Designing an antibody Fv against a Sphingomonas phage head-tail adaptor

The target is a phage head-tail adaptor from Sphingomonas: MGLDTGSLDRRIRIERDGKPSHDGLQNVPGKPFPLATVWAQYKPARGQERFDLATREAEIPVAFIIRWSRTVADVGPADRVRYPAKDDGQLFEIIAAPREIGRRDGLELTCRAVKAG

The starting Fv has a heavy chain (HC) and a light chain (LC), each numbered sequentially: VH: EVQLQESGPSLVKPSQTLSLTCSVTGDKLGNHAVSWIRKFPGNKLEYMGYIDPAGDTDYHPSLKSRISITRDTSKNQHYLQLSSVTTEDTATYYCANAPMEYWGEGTLVTVSA VL: DIVLTQSPATLSVTPGDSVSLSCRASQSVHDDVHWYQQKSHESPRLLIKYASELVSGIPSRFSGSGSGTDFTLSINSVETEDFGMYFCQQELVEPITFGGGTKLEIK

In silico complex, binder last:
Amino acid sequence: MGLDTGSLDRRIRIERDGKPSHDGLQNVPGKPFPLATVWAQYKPARGQERFDLATREAEIPVAFIIRWSRTVADVGPADRVRYPAKDDGQLFEIIAAPREIGRRDGLELTCRAVKAG
Amino acid sequence: EVQLQESGPSLVKPSQTLSLTCSVTGDKLGNHAVSWIRKFPGNKLEYMGYIDPAGDTDYHPSLKSRISITRDTSKNQHYLQLSSVTTEDTATYYCANAPMEYWGEGTLVTVSA
Amino acid sequence: DIVLTQSPATLSVTPGDSVSLSCRASQSVHDDVHWYQQKSHESPRLLIKYASELVSGIPSRFSGSGSGTDFTLSINSVETEDFGMYFCQQELVEPITFGGGTKLEIK
């Protein structure tokens, strides 16, 4: 039983920081860039998990399930998810190493919303 | 299996608002993502935008100031509104599921004075 | 925006010929390219997803290949029902874009 691609009905953008550089005067931080925009299944936290986390944190973890591909195979906690996949979409940090689904069928990204700036 | 069908007027005058309805039927309905795509004369396809199961939208940047995609989940209908149309908006308009596996039949909308 | 350039614009063939249709992206889209067929007076039909995955119900004479910037749709032994327009589409980089199409027509 592999990934049900019909369930991938949310559009997310995966963002990665570019390499830092130096312009001869100061360090220049790497700019975020879109690694990929993909369809995802959104999995909200279960009711019990929401209750437990709400007593300690404002943000409750959620999951995004995406198709496995070489483009996203090395996605990890240094990367971020934006949902909806647009510039003003909610930013999520990836808080655990992604979990492979099946034999390279899918990836589960466990994420937590980042407070809006 | 999902079936989609567009409906709405086939002729719209410049400066008016183009309004189309996408009716969705099939075995698994409810809060589905729906995309709108148009095909211009000369076979150019343009992805216009989508609405997802949470009601979140995103639009092609060139249309962002004139487009609205909405839905009524109780009727399994999705709506496209495109304001301030010109003759350059003449096209066949499609709705599709997301990812775009199933497409509607399309409806030709002509914008003419 | 990612430009997808399809070539040739028109391809005239006899049924039984084998053909290849090209789609070239202006920057890498990895394997995030999909192929559609649209016959006259019909809506687009998804043939290939993710460069090479044949959609269920599509005849096995269709196949796709490529990654990065260069993609190919191949039809082994064209049948009369295959004539029509073919479009590639990418969705890795916003906005989602389509190629200009290749018309496959009878010689």

All structures and outcomes here come from computation rather than measurement.

With HC A54D + LC D31S, the binder's predicted hold on the target is essentially unchanged. HC D54 gains a salt bridge to target R10 and a hydrogen bond to target Y83, while LC S31 gives up a salt bridge to target R67. Gain and loss may cancel. The starting design remains the current lead.

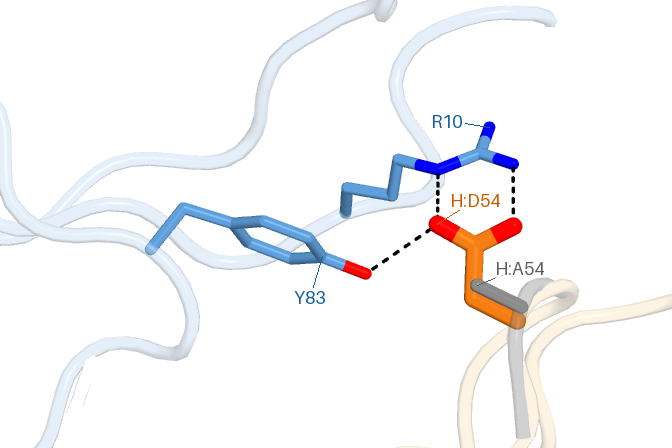
HC A54D beside target R10 and Y83, with the old side chain gray, the new one orange and target residues blue. In every panel, a dashed line is a polar contact in that particular model; the description keeps to bonds found in a majority of the models.

If the binder acquires HC N31D + LC H30N, the complex is expected to be about as stable as before. HC position 31 only grazes target D9 either way, and LC position 30 trades packing against target T71 for a hydrogen bond to it. Neither mutation is kept.

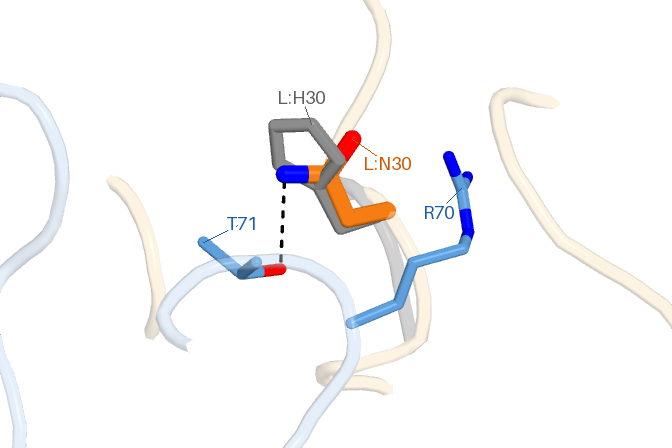
LC H30N beside target R70 and T71.

Against the current lead, HC Y50D + LC E91W is predicted to be far worse. In the lead, HC Y50 rests against target R11, and LC E91 makes a backbone hydrogen bond to that arginine and another bond to target W39. The variant cannot be placed reliably, so its contacts offer no explanation.

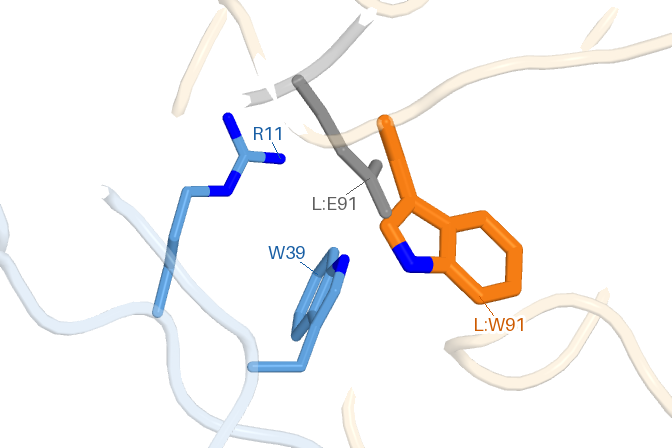
LC E91W with target R11 and W39.

With HC P53A + LC Y50P, the modelled grip stays about the same. HC A53 adds a backbone-to-backbone hydrogen bond with target D9, and HC D56 gains a salt bridge to target K86. Meanwhile LC positions 50 and 53 lose touch with target R67, perhaps offsetting those gains. The lead stands.

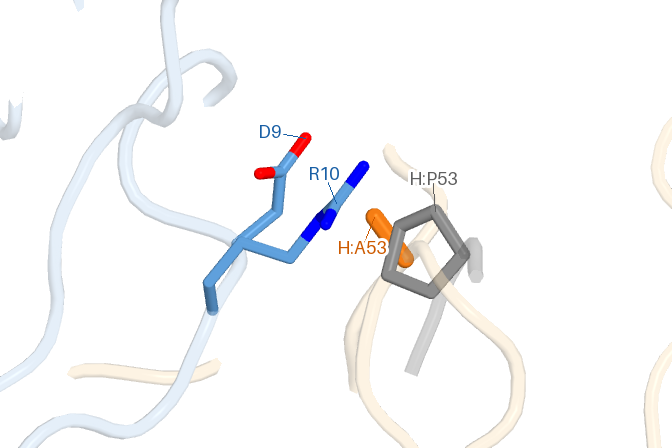
HC P53A beside target D9 and R10.

Given HC D52Y + HC P99L, the complex is expected to be far less stable. HC D52 lay against target R10 and hydrogen-bonded to target Y83, whereas tyrosine lies against target R11 and P84. HC L99 broadens its contact around target W39, but backbone hydrogen bonds to target K86 and T37 disappear. The added bulk may unseat the binder, and the variant is dropped.

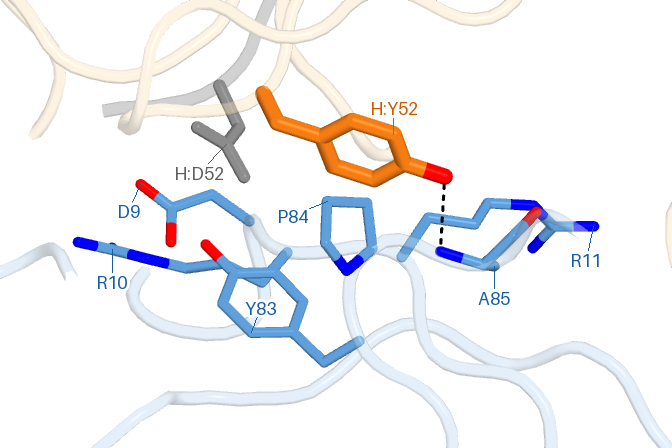
HC D52Y among target R10, R11, Y83 and P84.

Relative to the current lead, HC P53N + HC A98K is computed to be worse. HC N53 adds hydrogen bonds to target D9, and HC K98 reaches target L8 as well as W39, but HC P99 loses contact with that tryptophan. A long, positive side chain may be poorly suited to this arginine-rich surface.

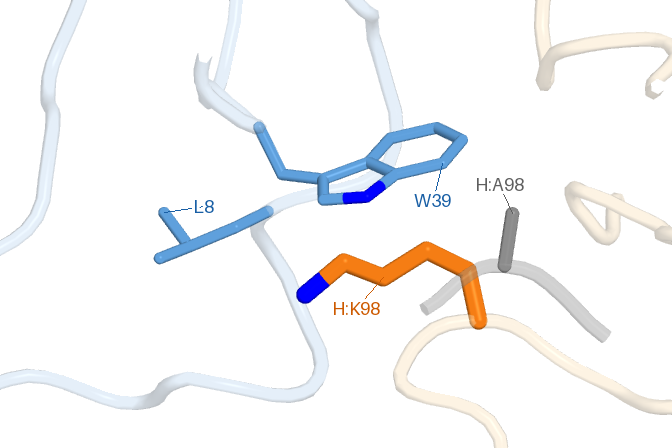
HC A98K beside target L8 and W39.

With LC H30S + LC D31E, the predicted hold tightens. LC S30 hydrogen-bonds to target T71, where histidine only leaned on it, and the acid at LC position 31 moves its salt bridge from target R67 to R70. Glutamate's extra reach may suit this target loop, though the two effects cannot be separated. This variant becomes the current lead.

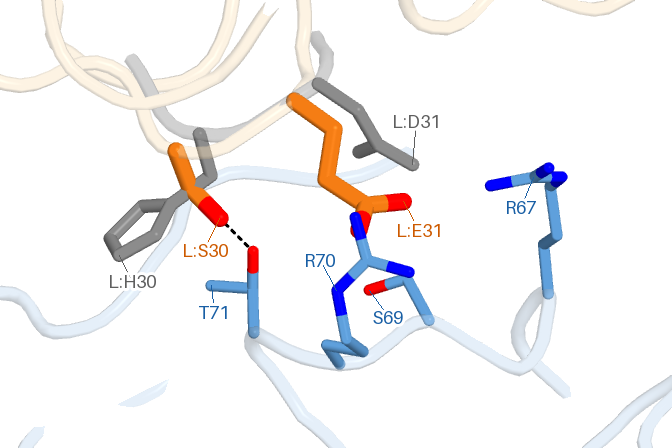
LC H30S + LC D31E near target R67, R70 and T71.

If the lead takes on HC D52V + HC P53R, the modelled complex is far less stable. Valine stays against target R10 but cannot make aspartate's hydrogen bond to target Y83. Arginine merely brushes target D9, where proline fitted against both D9 and R10. Removing an acid and adding a base near a target arginine probably costs as well.

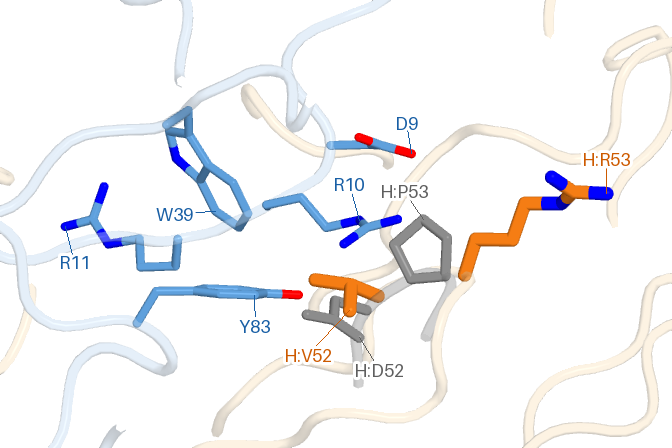
HC D52V + HC P53R near target D9, R10 and Y83.

Compared with the current lead, HC A33G + LC L92I is predicted to bind better. Glycine gives up alanine's contact with target D9. LC I92 keeps leucine's contact with target A36 and its backbone pairing with target T37, and also reaches target T71. Nearby, LC E94 gains a hydrogen bond to target T37 and LC I96 settles against target R11, suggesting a better seated loop. Both mutations carry forward.

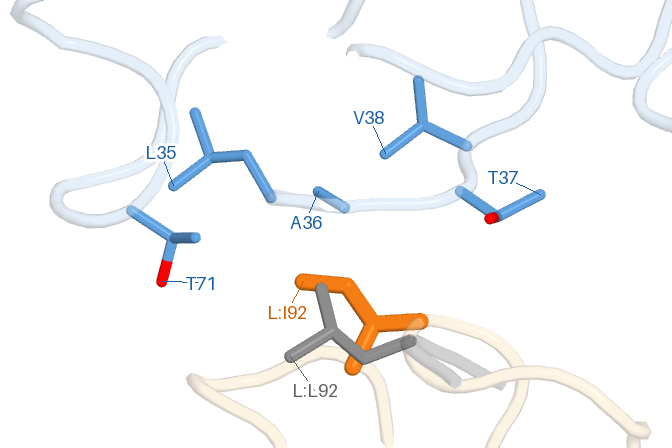
LC L92I beside target A36, T37 and T71.

With HC Y50E + LC Y50F, the computed hold loosens. LC F50 preserves tyrosine's contacts with target T5 and R67, while HC position 50 leaves target R11 for W39. The likelier cost is losing the aromatic ring against that arginine, which an opposite charge apparently does not replace. The lead is unchanged.

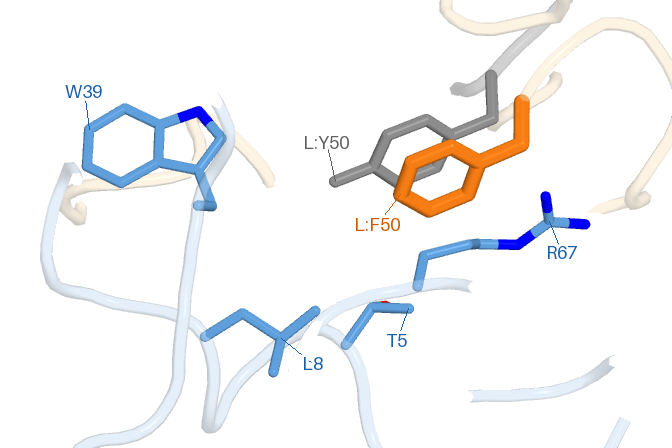
LC Y50F near target T5 and R67.

Once the binder acquires HC H32N + HC P99E + LC S30N, the complex is expected to be more stable. HC P99 touched only target W39, but glutamate lies along target L8, W39 and R67 and forms a salt bridge with the arginine. HC N32 makes only glancing contact, and LC N30 keeps the hydrogen bond to target T71. The binder shifts, gaining a backbone hydrogen bond from HC G33 to target D9 and losing the salt bridge from LC E53 to target R67. HC E99 plausibly helps by combining packing with charge pairing, but it is not tested alone. All three mutations enter the lead.

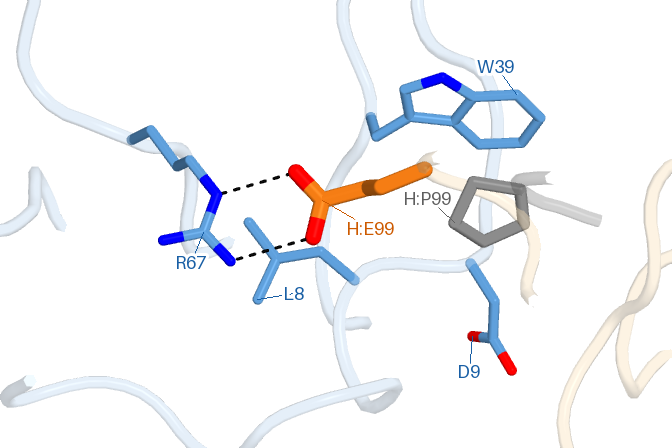
HC P99E among target L8, W39 and R67.

Against this lead, HC K28R + HC Y102L + LC E91Q is predicted to be worse. HC R28 gains a salt bridge to target D4, and LC Q91 a hydrogen bond to target W39. However, HC L102 loses tyrosine's contact with target T5, and HC E99 packs less closely with target R67. Such losses may outweigh the new polar contacts.

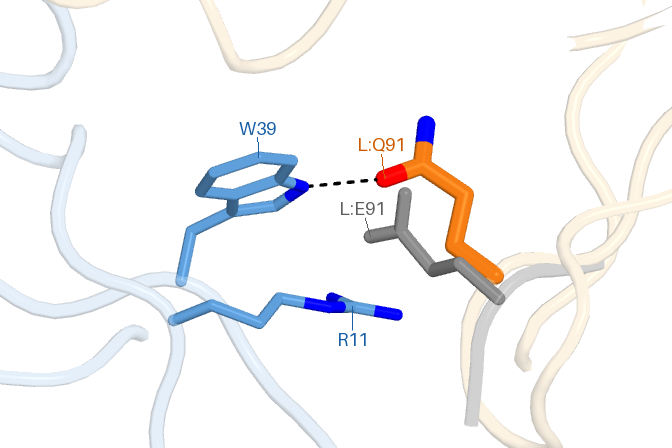
LC E91Q beside target R11 and W39.

With HC N32L + HC E101Q, the predicted hold hardly changes. Leucine sits closer against target G6, while glutamine forfeits a salt bridge to target R67. That bridge may be dispensable because HC E99 also pairs with this arginine, or the new packing may compensate. Neither mutation is kept.

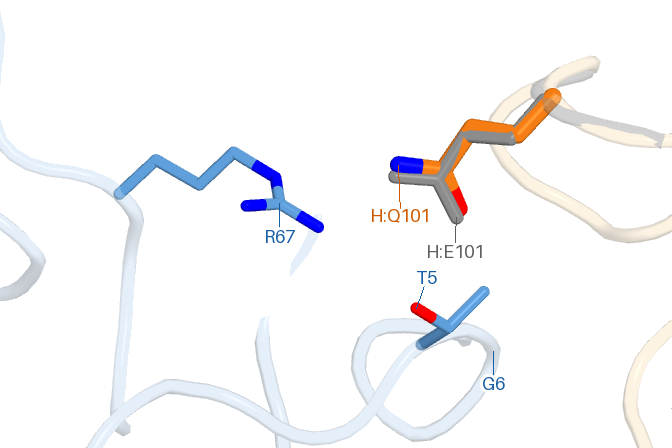
HC E101Q near target T5, G6 and R67.

Given HC P53S + HC A98G + LC N30S, the complex is expected to be far less stable. HC S53 adds hydrogen bonds to target D9 and R10, but HC G98 exchanges packing against target D9 and W39 for a backbone hydrogen bond to W39. LC S30, present in earlier leads, now only skims target T71. Lost packing and more flexible HC loops may be responsible, and the lead stands.

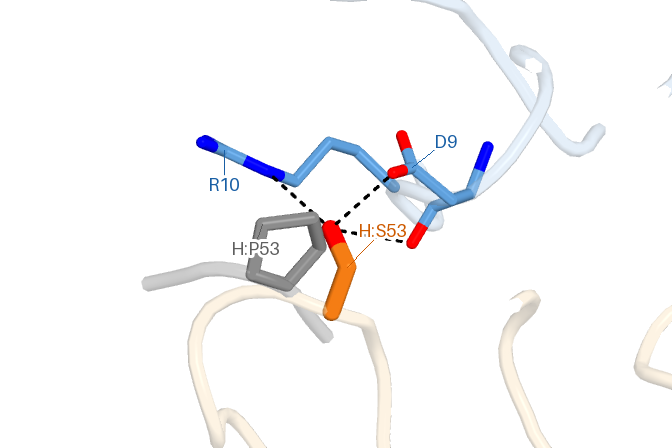
HC P53S beside target D9 and R10.

Relative to the current lead, HC D52W + LC E91P is computed to be far worse. No reliable binding arrangement emerges, so any explanation is tentative. Tryptophan may not fit where HC D52 meets target R10 and Y83, and proline may distort the LC backbone that hydrogen-bonds to target R11.

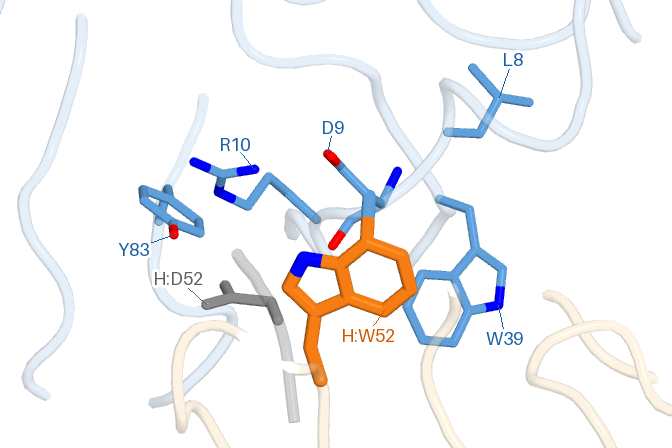
HC D52W with target D9, R10 and Y83.

With HC S35D + HC D58N, the modelled hold loosens. HC D35 presses against target W39, which serine scarcely reached, and HC N58 loses aspartate's contact with target K86. The hydrogen bond from HC G33 to target D9 also goes. Crowding a charge against tryptophan and removing one beside lysine could both hurt, and neither mutation is kept.

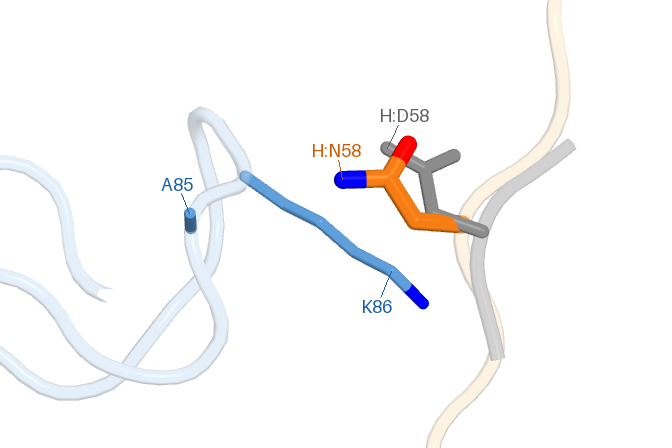
HC D58N beside target A85 and K86.

The best design overall carries HC H32N + HC A33G + HC P99E + LC H30N + LC D31E + LC L92I. Its interface is modelled with confidence, and it is predicted to bind far better than the start: VH: EVQLQESGPSLVKPSQTLSLTCSVTGDKLGNNGVSWIRKFPGNKLEYMGYIDPAGDTDYHPSLKSRISITRDTSKNQHYLQLSSVTTEDTATYYCANAEMEYWGEGTLVTVSA VL: DIVLTQSPATLSVTPGDSVSLSCRASQSVNEDVHWYQQKSHESPRLLIKYASELVSGIPSRFSGSGSGTDFTLSINSVETEDFGMYFCQQEIVEPITFGGGTKLEIK

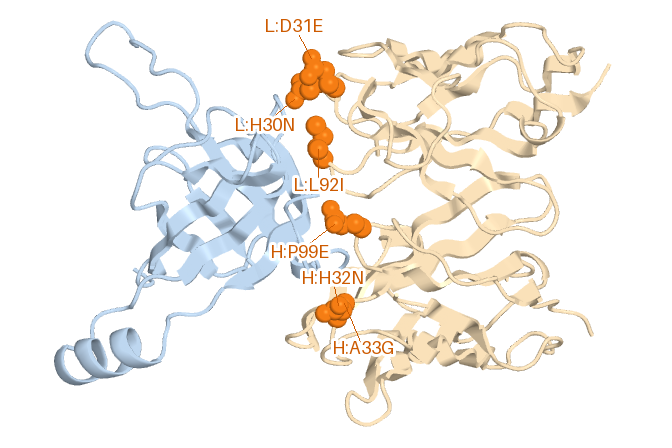
The final complex, with the target pale blue, the binder pale orange and side chains that differ from the start as orange spheres.

The predictions favor a binder that meets this target's basic residues with well-placed acids: HC D52 by target R10 and Y83, HC E99 by target R67 and W39, HC D58 by target K86, LC E31 by target R70, and LC E94 by target R11. They also favor close packing, with aromatic HC Y50 against target R11 and W39, HC Y102 against target T5, and compact HC P53 and A98 against target D9. The best design adds glycine at HC position 33, a small hydrogen-bonding side chain at LC position 30 for target T71, and branched, hydrophobic LC I92 beside target A36, its backbone paired with target T37.

Because mutations came in groups, the cautions about single positions are inferences. The predictions disfavor variants with bulky or hydrophobic replacements for HC D52, acids at HC position 35 or 50, lysine or glycine at HC position 98, or tryptophan, proline or glutamine in place of LC E91. They do not reliably reward extra hydrogen bonds or salt bridges when existing contacts are lost in exchange.